# Reading an Interface Through Its Mutations: A Nanobody Against a Bacterial Immunoglobulin Domain

## The target and its site

The target was an immunoglobulin domain-containing protein from the bacterium *Butyricimonas*; the sequence shown may be one domain of it. The binder was a nanobody, a single-domain antibody. Both chains are numbered sequentially from the first residue shown, so antibody numbering schemes do not apply.

Target sequence: MKKRIVFIFALFLGLTGFGGEGRVMEQSHINFHERVSALGEVLRIVKGLPEKIMVDEGQDVRFSATVSSSDYSVKWFKNGDEIVNGDRFFLSRNGNTATLLIKKVVPEDAGEYSVQFINKEGPIVSKTSLFVVLPE

Starting nanobody sequence: EVQLVESGGGLVQPGGSLRLSCAASGRNIYSYSLGWFRQAPGQEREFVALIKWSGGDTDYSDSAKGRFTISRDNAKNTVYLQMNSLKPEDTGVYFCAAFAGNGHVIGYWGQGTQVTVSS

Predicted structure:
């Protein structure tokens, strides 16, 4: 769905004298920037999850994904079920980067993982598959 | 106890083809999907392809789609990886793997076979 950008010439206050075309263009350019910023840009994945990742049983695994803005909420999912903080699952974020750490991986942790970043413009998702390697 | 033996690696020019084989033996081998990972020097092993023993469903990495084909010969308990349009970035050691559980648990590995794509 295309995001609507509404220019409101009401932000064009305090114009003086004549020079309207040039000032209108300058003001419209500034207002366009402000309106785009105020509506928020659609988030972009700057660094996504790897397509597949592999970890030995008993080791830790860290999933990190980075988006183009720090103005988001984030949810993590395993096989479609939302992950919450727990004894072995730790969710954190630092600026534009969200991280899921799984401590002491067990075979039951294997599966499909995703991170959903959400802002006013809607969600964006990055996905990965976690493979767990049993000891020989 | 599953044993996996790879063969068919070698040196090939860019644009060439190779066919890898993975012969499986041992108890309950039909409980596993078989597939391939590869590892370039200094890199982690990465998934290439798998085929379920039952039903024949396949999965491919993005880099393998359209160029590689995984298939099986049930009479020989062997899985093949036909690699076409090979590129230098396909260079690495190719490992056969046995997948259990929901298809994301790896229980057994082969010893690997070297594939080198270079002019």
């Amino acid at each position: 769905m295309k995001k609507r950008i509404v220019f409101i010439f009401a932000l064009f206050l305090g114009l003086t004298g004549f020079g309207g075309e040039g000032r209108v263009m300058e003001q419209s350019h500034i207002n366009f920037h402000e309106r785009v910023s105020a509506l928020g840009e659609v988030l972009r994945i700057v660094k996504g999850l790897p397509e597949k990742i592999m970890v030995d049983e008993g080791q830790d695994v860290r999933f990190s994904a980075t988006v183009s803005s720090s103005d988001y909420s984030v949810k993590w999912f395993k096989n479609g079920d939302e992950i919450v903080n727990g004894d072995r699952f730790f969710l954190s974020r630092n600026g534009n980067t969200a991280t899921l750490l799984i401590k002491k991986v067990v075979p039951e942790d294997a599966g499909e993982y995703s991170v959903q970043f959400i802002n006013k413009e809607g969600p964006i998702v990055s996905k990965t598959s976690l493979f767990v390697v049993l000891p020989e | 106890e599953v044993q996996l033996v790879e063969s068919g690696g070698g040196l090939v020019q860019p644009g060439g083809s190779l066919r890898l084989s993975c012969a499986a033996s041992g108890r309950n081998i039909y409980s596993y999907s078989l597939g391939w990972f590869r590892q370039a020097p200094g890199q982690e092993r990465e998934f290439v392809a798998l085929i379920k023993w039952s039903g024949g469903d396949t999965d491919y990495s993005d880099s393998a789609k359209g160029r590689f084909t995984i298939s099986r010969d049930n009479a020989k308990n062997t899985v093949y990886l036909q690699m076409n349009s090979l590129k230098p970035e396909d260079t690495g050691v190719y490992f056969c793997a046995a997948f259990a559980g929901n298809g994301h648990v790896i229980g057994y590995w082969g010893q690997g076979t070297q594939v080198t794509v270079s002019s």

The structures and the binding outcomes discussed here were all computed; none was measured.

The site was largely non-polar. Target residues M54, F131, V133 and L134 offered greasy surface, with P107 close to L134. Charge sat around it, with K52 on one side and E51 and E112 nearby. In the starting model, the binder's framework residues F37, R45 and W109 lay against M54, and its F47 covered K52. The binder's third loop, CDR3, ran alongside the target's 130–134 stretch and paired with it backbone to backbone.

Each round applied one or more mutations to the incumbent, the best design so far. A variant replaced the incumbent only if it was predicted to bind better.

## Round 1: N102I/V105S/G107L

All three mutations fell in CDR3. The side chain of N102 hydrogen-bonded to the backbone of the target's A110, V105 sat against P107 and L134, and G107 only grazed L134.

With N102I/V105S/G107L applied, contact with the target was predicted to weaken greatly. The model gave no reliable placement for the new side chains. One plausible factor is that serine put a small polar group where valine had met a non-polar patch, but the mutations were not tested apart.

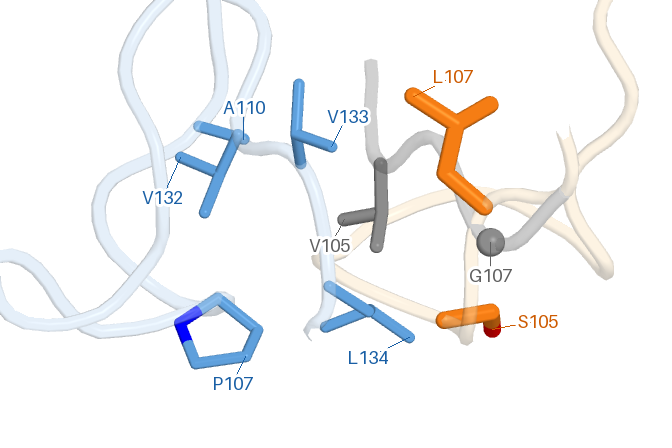
V105S and G107L near target residues P107, A110, V132, V133 and L134, with the old side chains gray, the new ones orange and the target's residues blue; the variant is laid onto the earlier design's pose. Here and below, any dashes link polar atoms that lie close in one sampled model; only those that persist from model to model count as bonds in the text.

## Round 2: D59E/F99K

D59, in CDR2, formed a salt bridge with the target's K52. F99, in CDR3, rested on the target's F131.

Following D59E/F99K, the binder was predicted to bind the target much less tightly. Its docked position could not be trusted. Glutamate keeps the negative charge, whereas lysine swaps an aromatic ring for a positive charge beside F131, so F99K looks the likelier problem. That remains an inference.

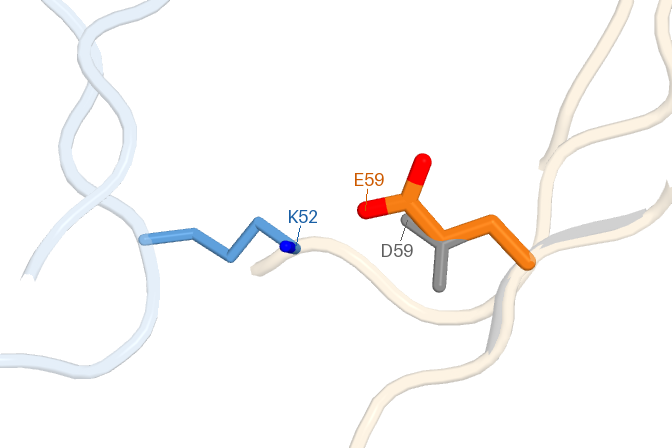
D59E near the target's K52, with the variant laid onto the earlier design's pose.

## Round 3: K52R/W53S/H104L

The binder's own K52 and W53, in CDR2, had no lasting contact with the target. H104, in CDR3, was busy: it lay against A110, G111, E112, L130 and F131, hydrogen-bonded to E112, and paired with V132 through its backbone.

What K52R/W53S/H104L did to predicted binding was strengthen it, by a large margin, and all three mutations were carried forward. L104 kept G111, L130, F131 and the backbone pairing but gave up the bond to E112. Leucine may suit this non-polar surface better than histidine, though the CDR2 changes came along with it.

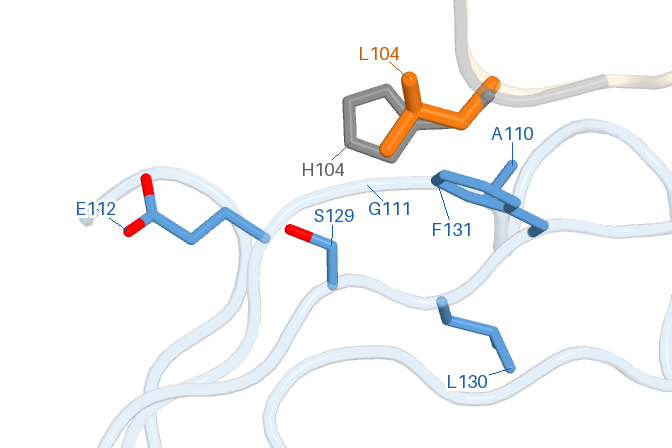
H104L near target residues A110, G111, E112, S129, L130 and F131.

## Round 4: L104Y/V105W

L104 still covered G111, L130 and F131, and V105 still sat against P107 and L134. Both were now exchanged for larger aromatic residues.

According to the prediction, the L104Y/V105W variant bound the target far worse than the incumbent. No dependable arrangement of the loop emerged. Two bulky rings side by side may have been too much for the space, but the pair cannot be split from this round.

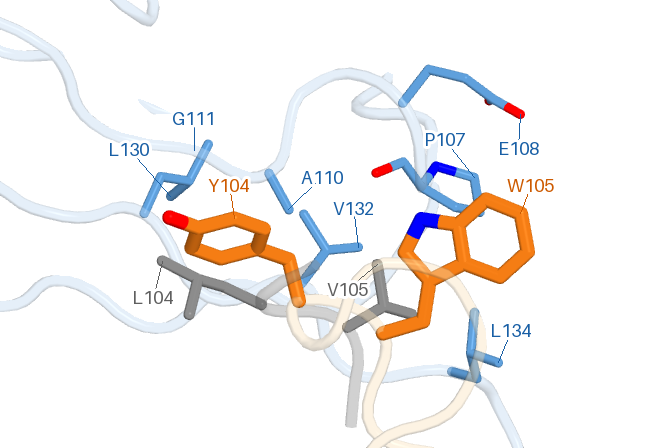
L104Y and V105W near target residues P107, E108, A110, G111, L130, V132 and L134, with the variant laid onto the earlier design's pose.

## Round 5: A100R/G107L

A100 and G107 each made only slight contact with the target's L134.

Here A100R/G107L was examined, and binding to the target was predicted to be enhanced by it. The gain was clear, if smaller than in round 3, and both mutations were carried forward. L107 now lay firmly against L134, while R100 touched P107 and L134 only lightly. The added non-polar contact from L107 is a reasonable explanation, but R100's share is unknown.

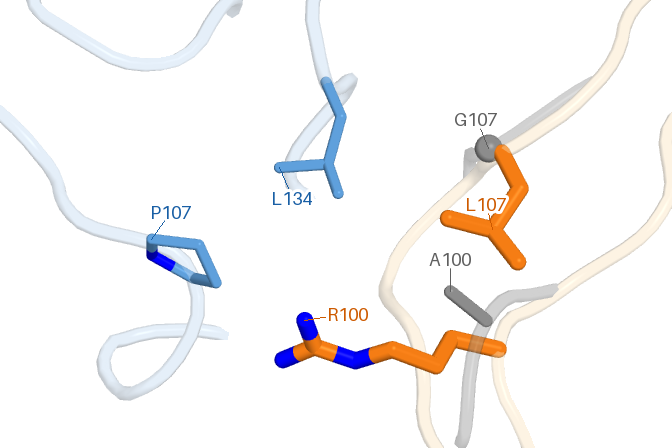
A100R and G107L near target residues P107 and L134.

## Round 6: R100L/L104R

R100 made its light contact with P107 and L134. L104 covered G111 and F131 and paired with V132.

With R100L/L104R applied, contact with the target was predicted to weaken severely. Yet R104 reached A110, G111, L130 and F131, hydrogen-bonded to S129, and kept the backbone pairing. The contacts therefore do not explain the loss. A possible hidden cost is placing a charge against non-polar L130 and F131.

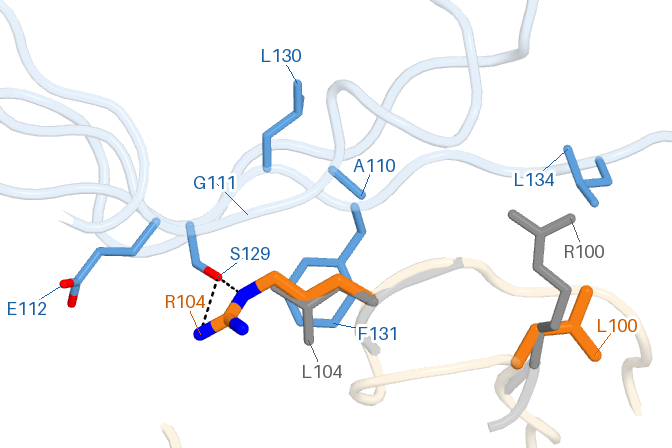
L104R and R100L near target residues A110, G111, E112, S129, L130, F131 and L134.

## Round 7: F99I/R100S/L104Y

F99 rested on F131, R100 lightly touched P107 and L134, and L104 covered G111 and F131.

Following F99I/R100S/L104Y, the binder was predicted to bind the target about as tightly as the incumbent, which stayed in place. I99 held F131 only loosely, and S100 touched nothing lasting. Y104 reached A110, G111, E112 and S129, with a hydrogen bond to E112. These polar contacts may have offset the lost non-polar ones.

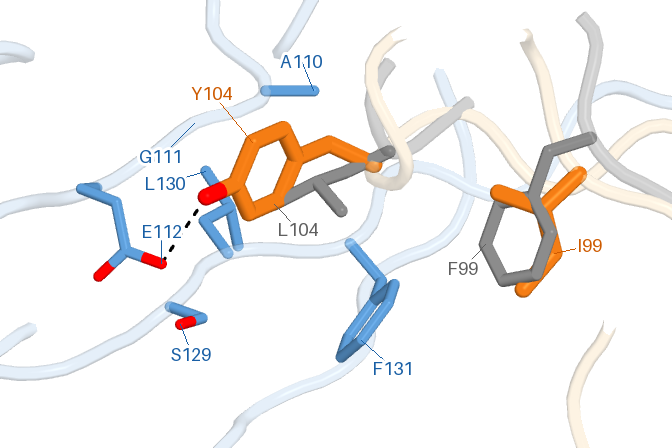
L104Y and F99I near target residues A110, G111, E112, S129, L130 and F131.

## Round 8: D59N/F99L/L104I

D59 held its salt bridge to K52, F99 its contact with F131, and L104 its place over G111 and F131.

What D59N/F99L/L104I did to predicted binding was weaken it badly. The resulting pose was too uncertain to interpret. Asparagine is neutral, so the salt bridge could not survive, but the other two changes may have contributed.

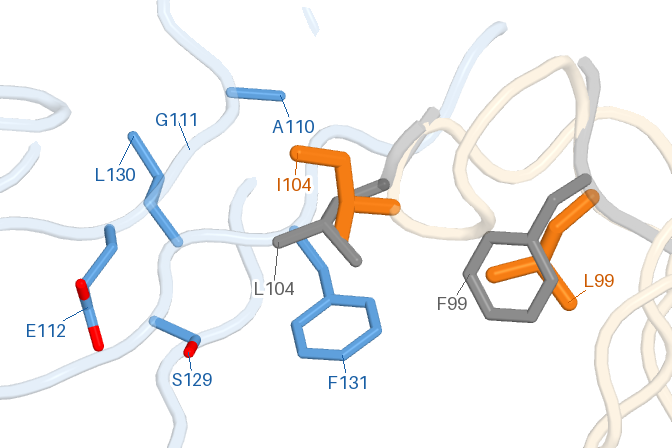
L104I and F99L near target residues A110, G111, E112, S129, L130 and F131.

## Round 9: L104G/V105R

L104 covered G111 and F131, and V105 met P107 and L134.

According to the prediction, the L104G/V105R variant bound the target far worse than the incumbent. The modelled interface lost its definition. Glycine removes a non-polar side chain and arginine puts a charge on a non-polar patch; either could hurt.

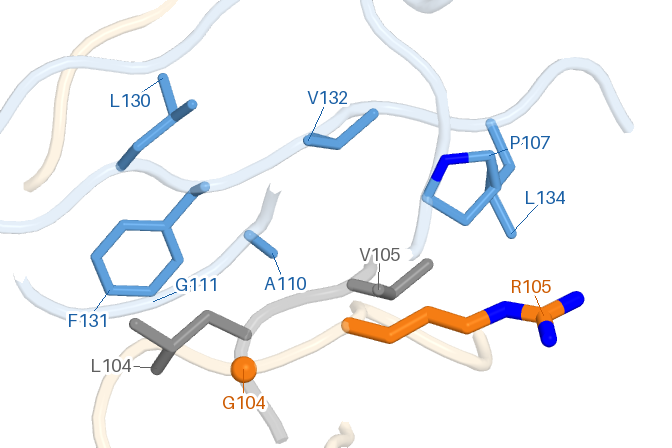
L104G and V105R near target residues P107, A110, G111, L130, F131, V132 and L134.

## Round 10: N102D

N102 had bonded to A110 in the starting design, but in the incumbent it had no lasting contact with the target.

Here N102D was examined, and predicted binding to the target was essentially unaffected by it, so the incumbent stayed. D102 made no lasting contact either, which fits a position that was doing little.

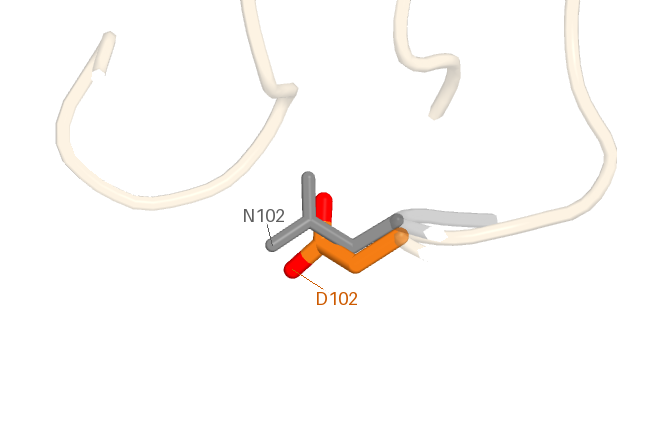
N102D, with no target residue close enough to be drawn.

## Round 11: L104F/V105W/L107V

L104 covered G111 and F131, V105 met P107 and L134, and L107 lay on L134.

With L104F/V105W/L107V applied, contact with the target was predicted to weaken greatly. The loop's position became unclear. All the replacements are largely non-polar, so size is the likelier issue: two side chains grew and one shrank.

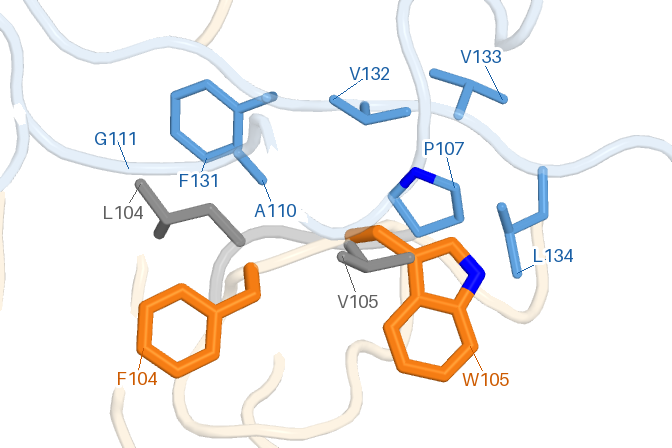
L104F and V105W near target residues P107, A110, G111, F131, V132, V133 and L134, with the variant laid onto the earlier design's pose.

## Round 12: D59Y

D59 was changed alone, with its salt bridge to the target's K52 at stake.

Following D59Y, the binder was predicted to bind the target much less tightly. Y59 found no lasting contact, and L104's new contact with L130 did not make up for it. Tyrosine carries no negative charge to pair with K52, which probably accounts for much of the loss.

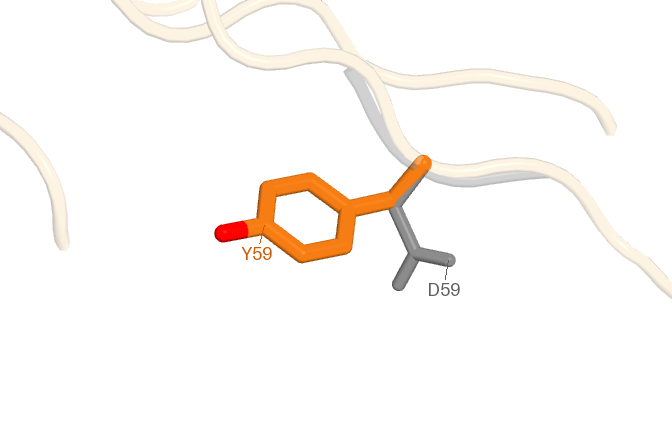
D59Y, with the old binder laid onto the new pose and no target residue close enough to be drawn.

## Round 13: I106Y

I106 sat against M54, F131 and V133, and its backbone paired with V132 and L134.

What I106Y did to predicted binding was weaken it heavily. The model could not settle on a binding position. Tyrosine is larger and carries a polar hydroxyl, a likely poor match for this non-polar spot.

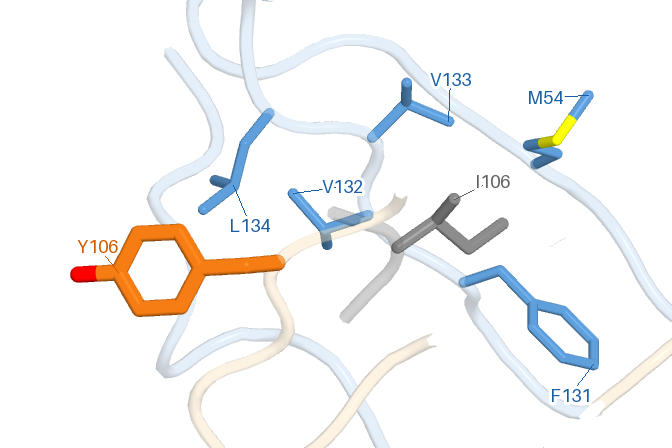
I106Y near target residues M54, F131, V132, V133 and L134, with the variant laid onto the earlier design's pose.

## Round 14: F99L

F99 rested on the target's F131, and this time it was changed alone.

According to the prediction, the F99L variant bound the target better than the incumbent, a clear gain, and the mutation was carried forward. L99 still rested on F131, so the contacts do not show where the gain came from. The smaller side chain may simply fit better.

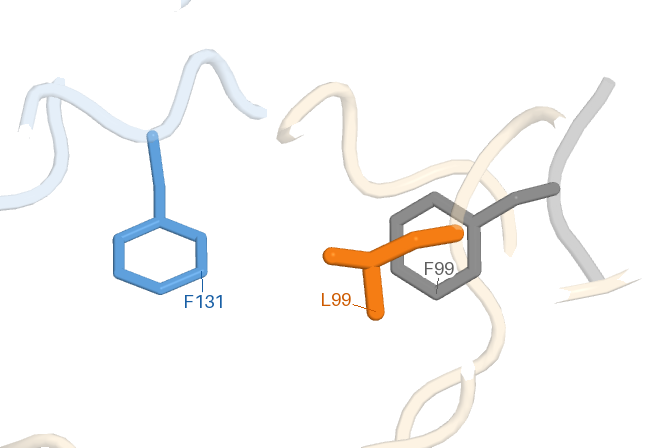
F99L near the target's F131.

## Round 15: V105M/I106F

V105 met P107 and L134. I106 sat against F131 and V133 and kept its backbone pairing.

Here V105M/I106F was examined, and binding to the target was predicted to be sharply diminished by it. No convincing pose remained. Both new side chains are non-polar but larger, so this part of the interface may have little room to spare.

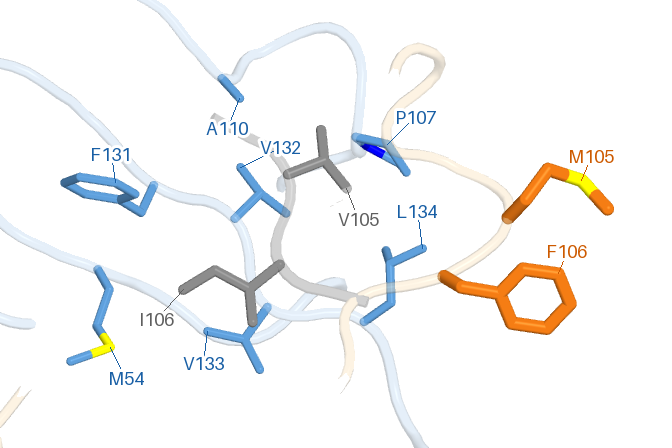
I106F and V105M near target residues M54, P107, A110, F131, V132, V133 and L134, with the variant laid onto the earlier design's pose.

## Round 16: L104I

L104 covered G111, L130 and F131 and paired with V132.

With L104I applied, contact with the target was predicted to weaken greatly. I104 kept G111, F131 and the backbone pairing, gained A110 and lost L130. Those shifts look too modest to explain the drop. Leucine and isoleucine match in size and polarity, so side-chain shape may matter here.

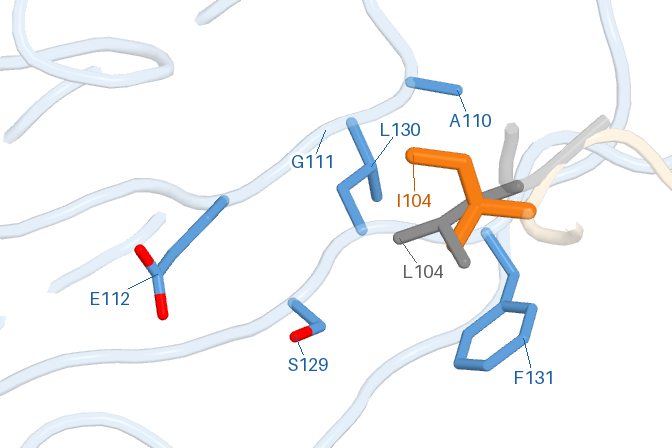
L104I near target residues A110, G111, E112, S129, L130 and F131.

## Round 17: L99Y/V105L

L99 rested on F131, and V105 met P107 and L134.

Following L99Y/V105L, the binder was predicted to bind the target much less tightly. Its placement was no longer credible. Both side chains grew, and tyrosine added a polar group beside F131; the two effects cannot be separated.

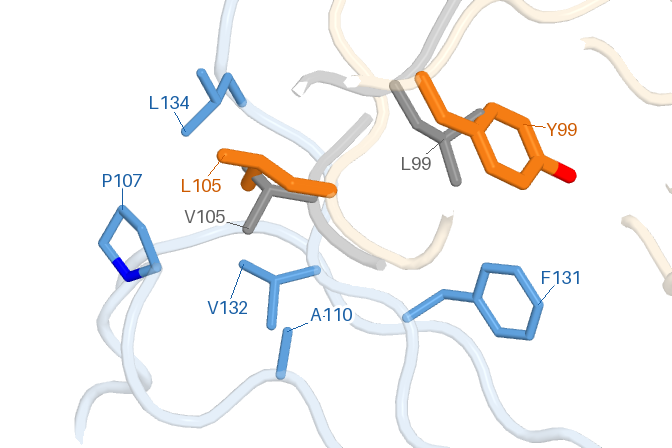
V105L and L99Y near target residues P107, A110, F131, V132 and L134.

## The final design

The best design was the round 14 variant, carrying K52R/W53S/F99L/A100R/H104L/G107L relative to the start. It was predicted to bind far better than the starting nanobody. In its model, the binder's R52 also formed a salt bridge with the target's E112.

Final nanobody sequence: EVQLVESGGGLVQPGGSLRLSCAASGRNIYSYSLGWFRQAPGQEREFVALIRSSGGDTDYSDSAKGRFTISRDNAKNTVYLQMNSLKPEDTGVYFCAALRGNGLVILYWGQGTQVTVSS

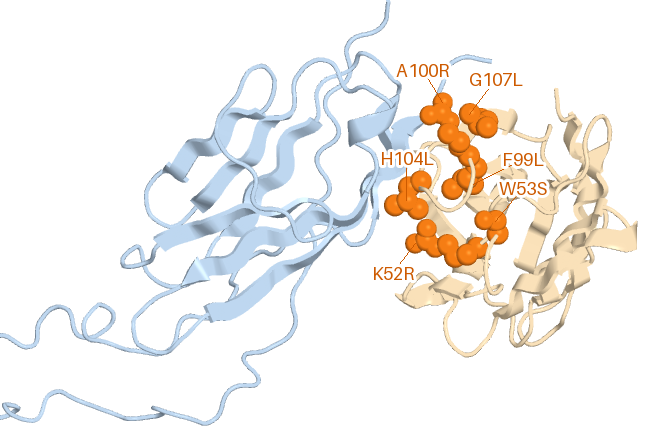
The whole final complex, with the target pale blue, the binder pale orange, and the side chains that differ from the start shown as orange spheres.

## What this target wants from a binder

The predictions favor a non-polar CDR3 laid along the target's 130–134 stretch. At 104 they favor leucine: isoleucine alone was much worse, and arginine, glycine and phenylalanine failed in company. Tyrosine held level in one combination and failed in another. At 105 they favor keeping valine against P107 and L134, since serine, tryptophan, arginine, methionine and leucine all appeared in losing variants, though never alone. At 106 they favor isoleucine; tyrosine failed alone, and phenylalanine failed alongside V105M.

At 99, leucine beat phenylalanine in a direct test, while lysine and tyrosine appeared only in losing combinations. Leucine at 107 gains contact with L134, but its benefit was never separated from that of A100R.

At 59, the predictions favor aspartate facing the target's K52. Losing the charge to tyrosine was costly, and even glutamate failed, though alongside F99K. Position 102 tolerated a swap from asparagine to aspartate and offers little leverage.

The things to avoid are charge or extra bulk against the non-polar patch, and loss of the negative charge opposite K52. The framework residues F37, R45, F47 and W109 also line the modelled interface, but they were never varied, so their importance remains an open question.